User: How does this 74-residue minibinder sit on its target, a cysteine-rich small domain-containing protein from a Spirochaetota bacterium?

Target: MVKEEILKYFLTQLDFANRHFGFRDCPYYPCHKFPEGQEWLNCVFCYCPFYPCNGKLGPGKWIIGGRGKKVFDCSNCNFIHRDEIVREIFRLLYEGKSFKQISKMLKKEFRREKR

Starting binder: MKHVIKHLLRFAKRYKDDPRQRRLVNIMIELVLKQNGGEITLTVGGVTFTLNPKSEEELDKLISEMIEAVEANQ

Computed backbone of the complex, before any changes:
């Protein structure tokens, strides 16, 4: 169980360490445009835990993928790669929120600026 | 959830010799495990692990073992 003082330490250290969580070794890096104010992608949640969000957290559309199957294409979305979003996800996980609950809270808190 | 933890193991492997970054990754994994409320079972490197750590130290050992399994299966 993570204690409150460990969470505070973690969030503080994460703020200084975020650029280390860009997976520059990935052959597709950078697979998205860098978020505003960042010169890296935060890849901690690279396989977005909210996939498929149907455009609720960022741009995306359903397309036919390389195997002929329907795929949600969010290649123009960098929401999950923002340091502030990653930080907030961990804070909410500490508070006992599920990823489903976190998705709703992030939509309410962060999506409004992109009507 | 399993895919999130498996992806975080890639960072744990990358920083296995960097105690500061490794500890951050361990805490990330612990926070994600909180979601499950109980144990989770993962297969990595062809080896099946049951994750229900009772301490930070036990989690660190499990993560190290999972990294070794990944490296052995390359």

Advisor: Two helices make the contacts. The first lays His7 and Phe11 against target loops around Phe23 and Cys43. The second sets Leu24, Ile27, Met28 and Leu31 against a helical target surface that includes Phe10, Phe90 and Tyr94. All structures and binding effects here come from computation, not measurement.

User: Describe how a variant with valine in place of Leu8 and lysine in place of Arg14 binds compared with the start.

Advisor: In the first helix, Leu8 grazes target Val44 and Arg14 rests on target Phe23. Predicted binding is far weaker. No reliable pose emerges, and this trial cannot separate the two replacements.

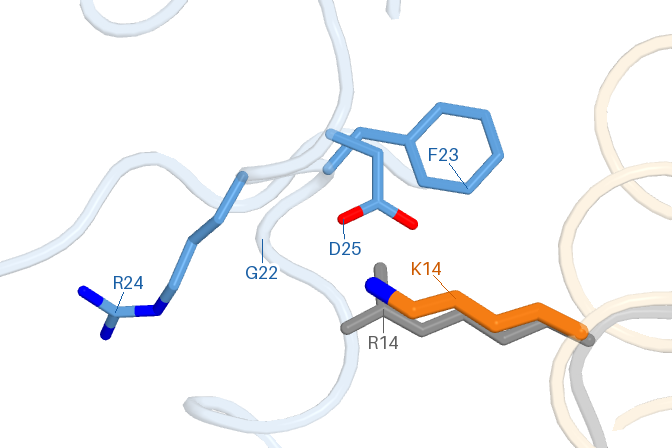
Lysine (orange) in place of Arg14 (gray), overlaid on the earlier pose near target Phe23 and Asp25 (blue). These views use one predicted model apiece and draw its polar contacts as dashes; the description keeps to bonds found in a majority of the models.

User: Could methionine in place of Arg10 cost the binder some grip?

Advisor: Arg10, in the first helix, leans on target Phe23. The predicted grip stays about the same. Methionine keeps that contact, which may be enough, although binder Gln35 loses a hydrogen bond. The starting design remains the current lead.

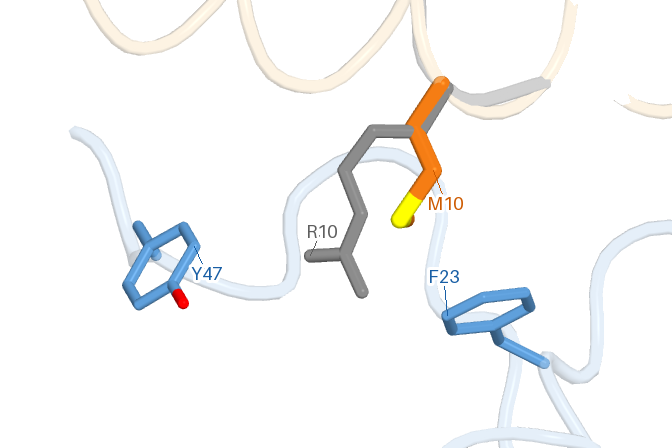
Methionine in place of Arg10, with target Phe23 and Tyr47.

User: Relative to the current lead, is binding tighter or looser with alanine in place of Leu24 and methionine in place of Leu31?

Advisor: Leu24 touches target Phe10 and Gln13, and Leu31 touches target Val2, Phe10, Phe90 and Tyr94. Binding is predicted to be looser. Alanine only brushes Gln13, while methionine keeps just Phe10 and Tyr94. Thinner hydrophobic packing at either site could be responsible.

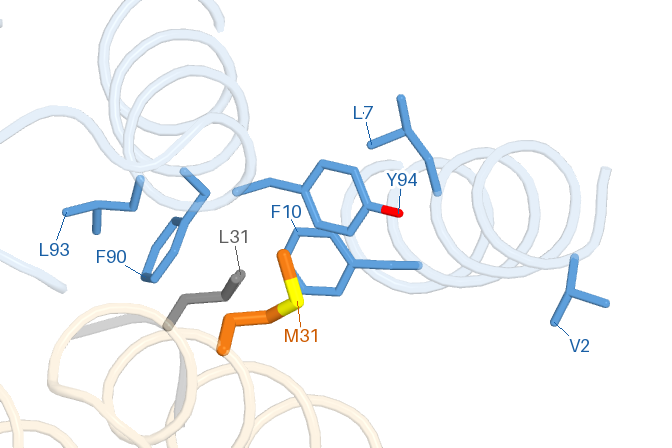
Methionine in place of Leu31, with target Phe10, Phe90 and Tyr94.

User: Give a verdict on leucine in place of Phe11 with methionine in place of Lys54: tighter, looser or the same?

Advisor: Phe11 meets target Phe21, Phe23 and Cys43, while Lys54, in a binder loop, makes no lasting contact. Predicted binding is tighter, so both replacements carry forward. Leu11 keeps both phenylalanines, and Met54 stays uninvolved. Binder His7 and Arg14 gain hydrogen bonds to the target backbone and Arg10 gains a salt bridge to target Asp25, though binder Tyr15 and Arg20 lose their bonds. Leucine may let the helix settle better, but neither replacement is tested alone.

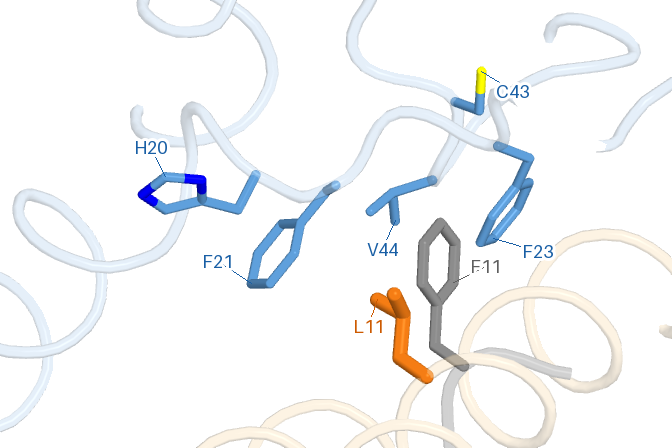
Leucine in place of Phe11, with target Phe21 and Phe23.

User: Does glutamine in place of Leu11 impair binding?

Advisor: Leu11 lies against target Phe21 and Phe23. Predicted binding is severely impaired. Glutamine keeps only Phe21, and its polar amide probably suits this aromatic patch poorly.

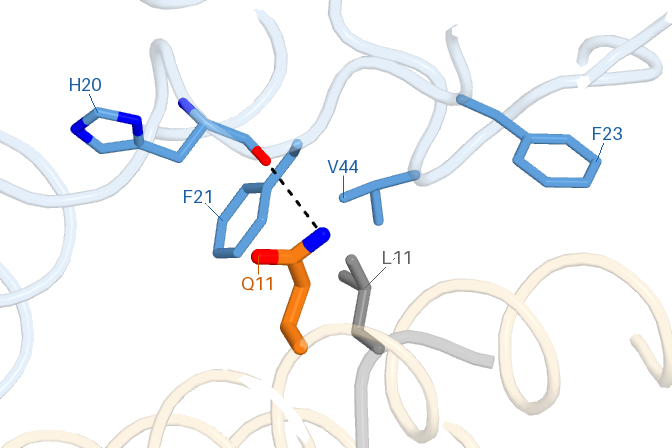
Glutamine in place of Leu11, with target Phe21 and Phe23.

User: Predict which way asparagine in place of His7 shifts affinity.

Advisor: His7 touches target Phe23, Val44 and Cys46 and hydrogen-bonds to the backbone of Cys43 and Val44. Predicted affinity rises, making this the current lead. Asparagine keeps both bonds and adds one to the Cys46 backbone. Its compact amide, both donor and acceptor, seems to match this loop.

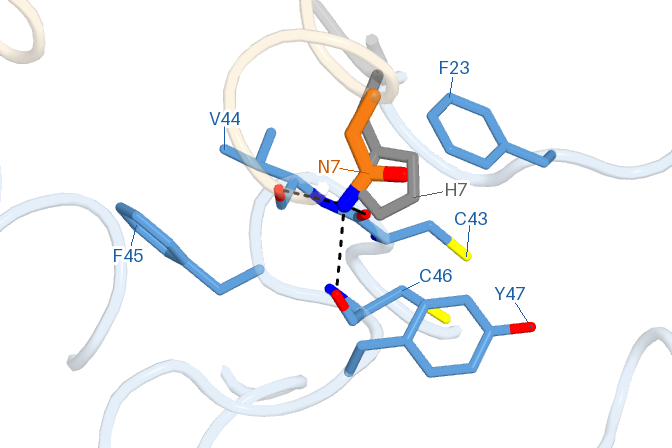
Asparagine in place of His7, with target Cys43, Val44 and Cys46.

User: Describe how valine in place of Leu8, alone, compares with the current lead.

Advisor: Leu8 only skims target Val44. The variant is expected to bind more weakly. Valine skims it too, but binder Met28 loses target Leu14 and binder Val32 loses target Phe90. Leucine, which favors helices more than valine does, may brace the binding face.

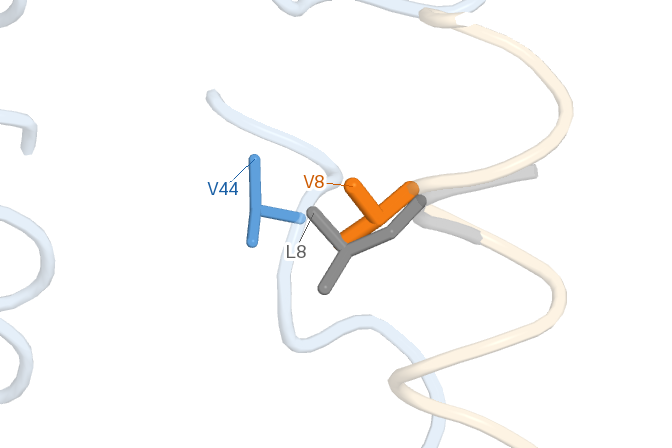
Valine in place of Leu8, with target Val44.

User: Could leucine in place of Met1 cost some grip?

Advisor: Met1, in the binder's opening loop, reaches target Pro49 and Phe99. The modelled grip loosens sharply. Leucine retains only Phe99, perhaps lacking methionine's flexible reach.

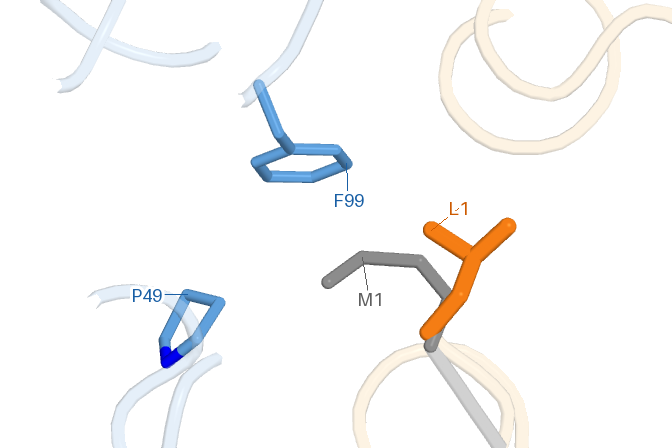
Leucine in place of Met1, with target Pro49 and Phe99.

User: Is a variant with tyrosine in place of Met28 a tighter or looser binder than the current lead?

Advisor: Met28 nestles among target Phe10, Leu14, Phe21, Val44 and Phe90. The prediction is far looser. Tyrosine keeps only Phe90, and binder Leu24 and Val32 also lose contacts. A rigid ring with a polar tip probably cannot fit this hydrophobic pocket.

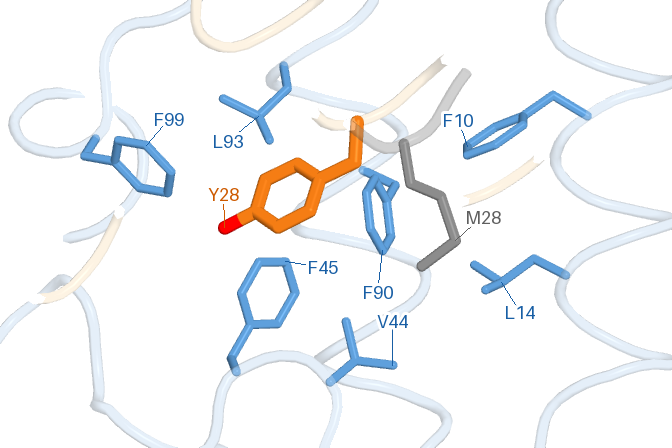
Tyrosine in place of Met28, with target Phe10, Leu14, Val44 and Phe90.

User: What is the verdict on tyrosine in place of Met1: tighter, looser or the same?

Advisor: Met1 still contacts target Pro49 and Phe99. Computed binding is much looser. Like leucine, tyrosine misses Pro49, and binder Val32 also loses target Phe90. Both trials suggest that a slender, unbranched chain fits best.

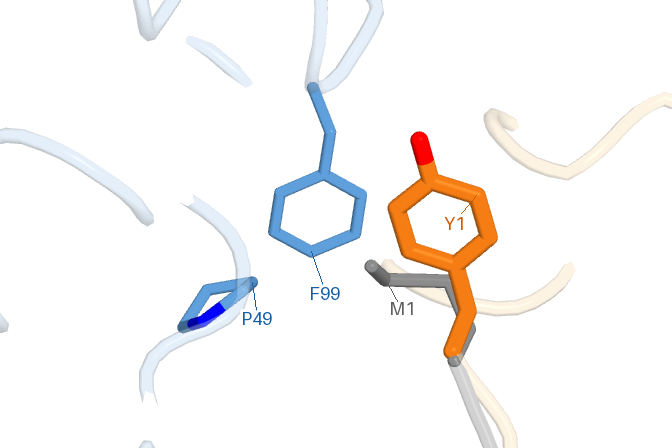
Tyrosine in place of Met1, with target Pro49 and Phe99.

User: Does proline in place of Leu8, with isoleucine in place of Leu31, impair binding?

Advisor: Leu8 brushes target Val44, and Leu31 now covers target Phe10, Leu93 and Tyr94. Predicted binding suffers greatly, with no dependable pose. Proline may disrupt the first helix, but isoleucine's share is unknown.

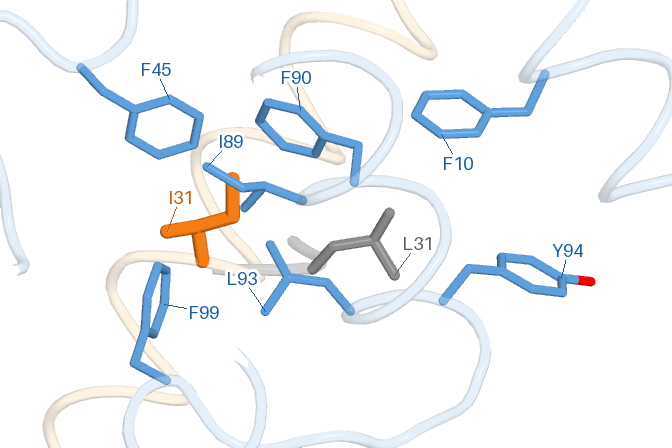
Isoleucine in place of Leu31, overlaid on the earlier pose near target Phe10, Leu93 and Tyr94.

User: Predict how phenylalanine in place of Ile27 shifts affinity.

Advisor: Ile27 touches only target Phe10. Affinity is expected to rise, and the replacement joins the current lead. Phenylalanine spans target Phe10 and Tyr94, and this added aromatic packing plausibly outweighs binder Leu31 losing target Leu93.

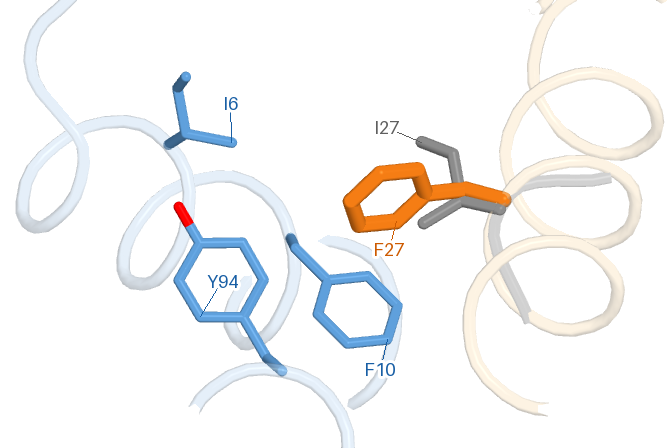
Phenylalanine in place of Ile27, with target Phe10 and Tyr94.

User: Describe how methionine in place of Arg10 compares with this current lead.

Advisor: Arg10 now pairs with target Asp25 as well as touching Phe23. Predicted binding is about equal, so arginine stays. Methionine keeps Phe23 without the salt bridge, suggesting the charge adds little.

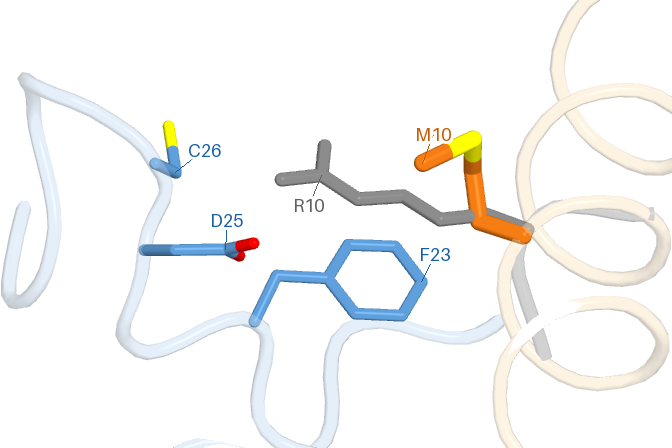
Methionine in place of Arg10, with target Phe23 and Asp25.

User: Could arginine in place of Asn7, with leucine in place of Phe27, cost some grip?

Advisor: Asn7 bonds to the target backbone at Cys43, Val44 and Cys46, while Phe27 meets target Phe10 and Tyr94. The predicted grip loosens greatly. Arginine touches target Phe23 and Cys46 but makes none of those bonds, leucine misses Tyr94, and binder Arg14 loses its bond to target Gly22. Either replacement could be responsible.

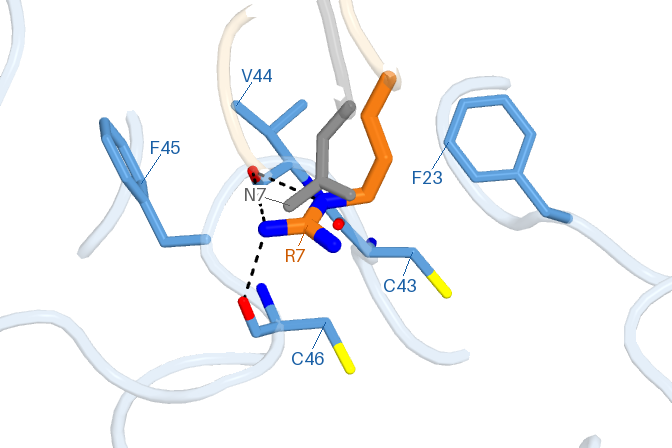
Arginine in place of Asn7, with target Phe23, Cys43 and Cys46.

User: Relative to the current lead, is binding tighter or looser with aspartate in place of Asn7 and tryptophan in place of Arg14?

Advisor: Asn7 holds that same loop, and Arg14 bonds to the backbone of target His20 and Gly22. Modelled binding is far looser, with no trustworthy pose to inspect. Aspartate's side chain cannot donate hydrogen bonds as asparagine's does, and tryptophan is bulky, so either might contribute.

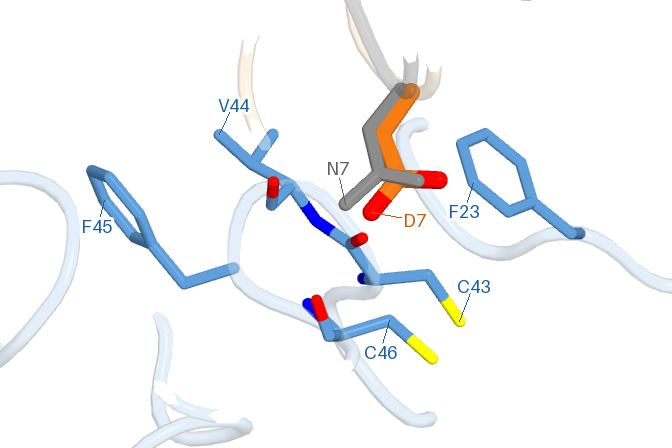
Aspartate in place of Asn7, overlaid on the earlier pose near target Cys43, Val44 and Cys46.

User: Give a verdict on tyrosine in place of Gln35: tighter, looser or the same?

Advisor: Gln35, in the second helix, lies against target Leu93, Gly96 and Lys97. Predicted binding is much looser. Tyrosine finds no stable contact, the binder shifts, and its Arg10, Met28 and Val32 lose interactions. The ring may be too large for this spot.

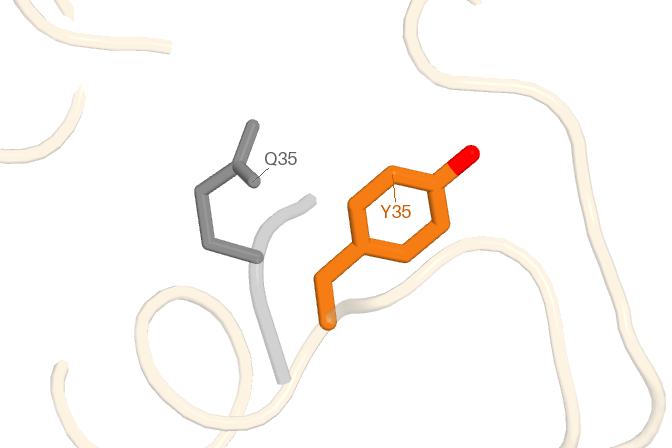
Tyrosine in place of Gln35, with the old binder overlaid on the new pose and no target residue near enough to draw.

User: Which design comes out best, and what does this target want?

Advisor: The best carries Asn7, Leu11, Phe27 and Met54, and is predicted to bind far better than the start, with a confidently modelled interface.

Final binder: MKHVIKNLLRLAKRYKDDPRQRRLVNFMIELVLKQNGGEITLTVGGVTFTLNPMSEEELDKLISEMIEAVEANQ

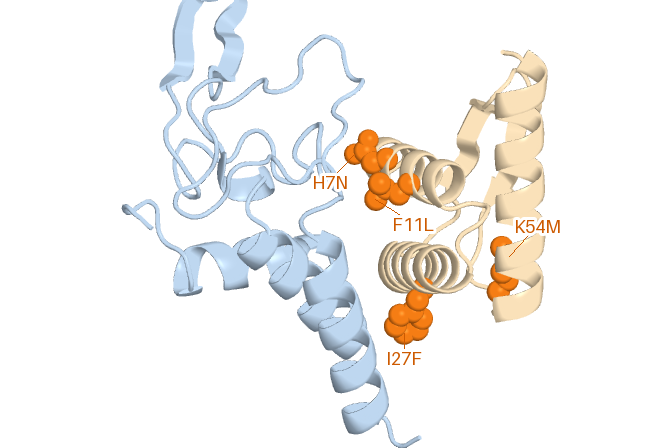
The final complex, with the target pale blue, the binder pale orange and the changed side chains as orange spheres.

Along the binder's first helix, the predictions favor a small neutral amide at position 7 to bond with the target backbone around Cys43, and leucine at 11 against target Phe21 and Phe23. Binder Arg14 adds backbone bonds, though it is never varied alone, while position 10 accepts arginine or methionine.

Along the second helix, they favor flexible methionine at 28 in the hydrophobic pocket, an aromatic ring at 27 across target Phe10 and Tyr94, and glutamine at 35. The leucines at 24 and 31 look worth keeping, although that evidence comes from paired replacements.

The predictions argue against a polar side chain at 11 and tyrosine at 28 or 35. They also favor keeping binder Met1 and Leu8, which seem to matter more than their modest contacts suggest.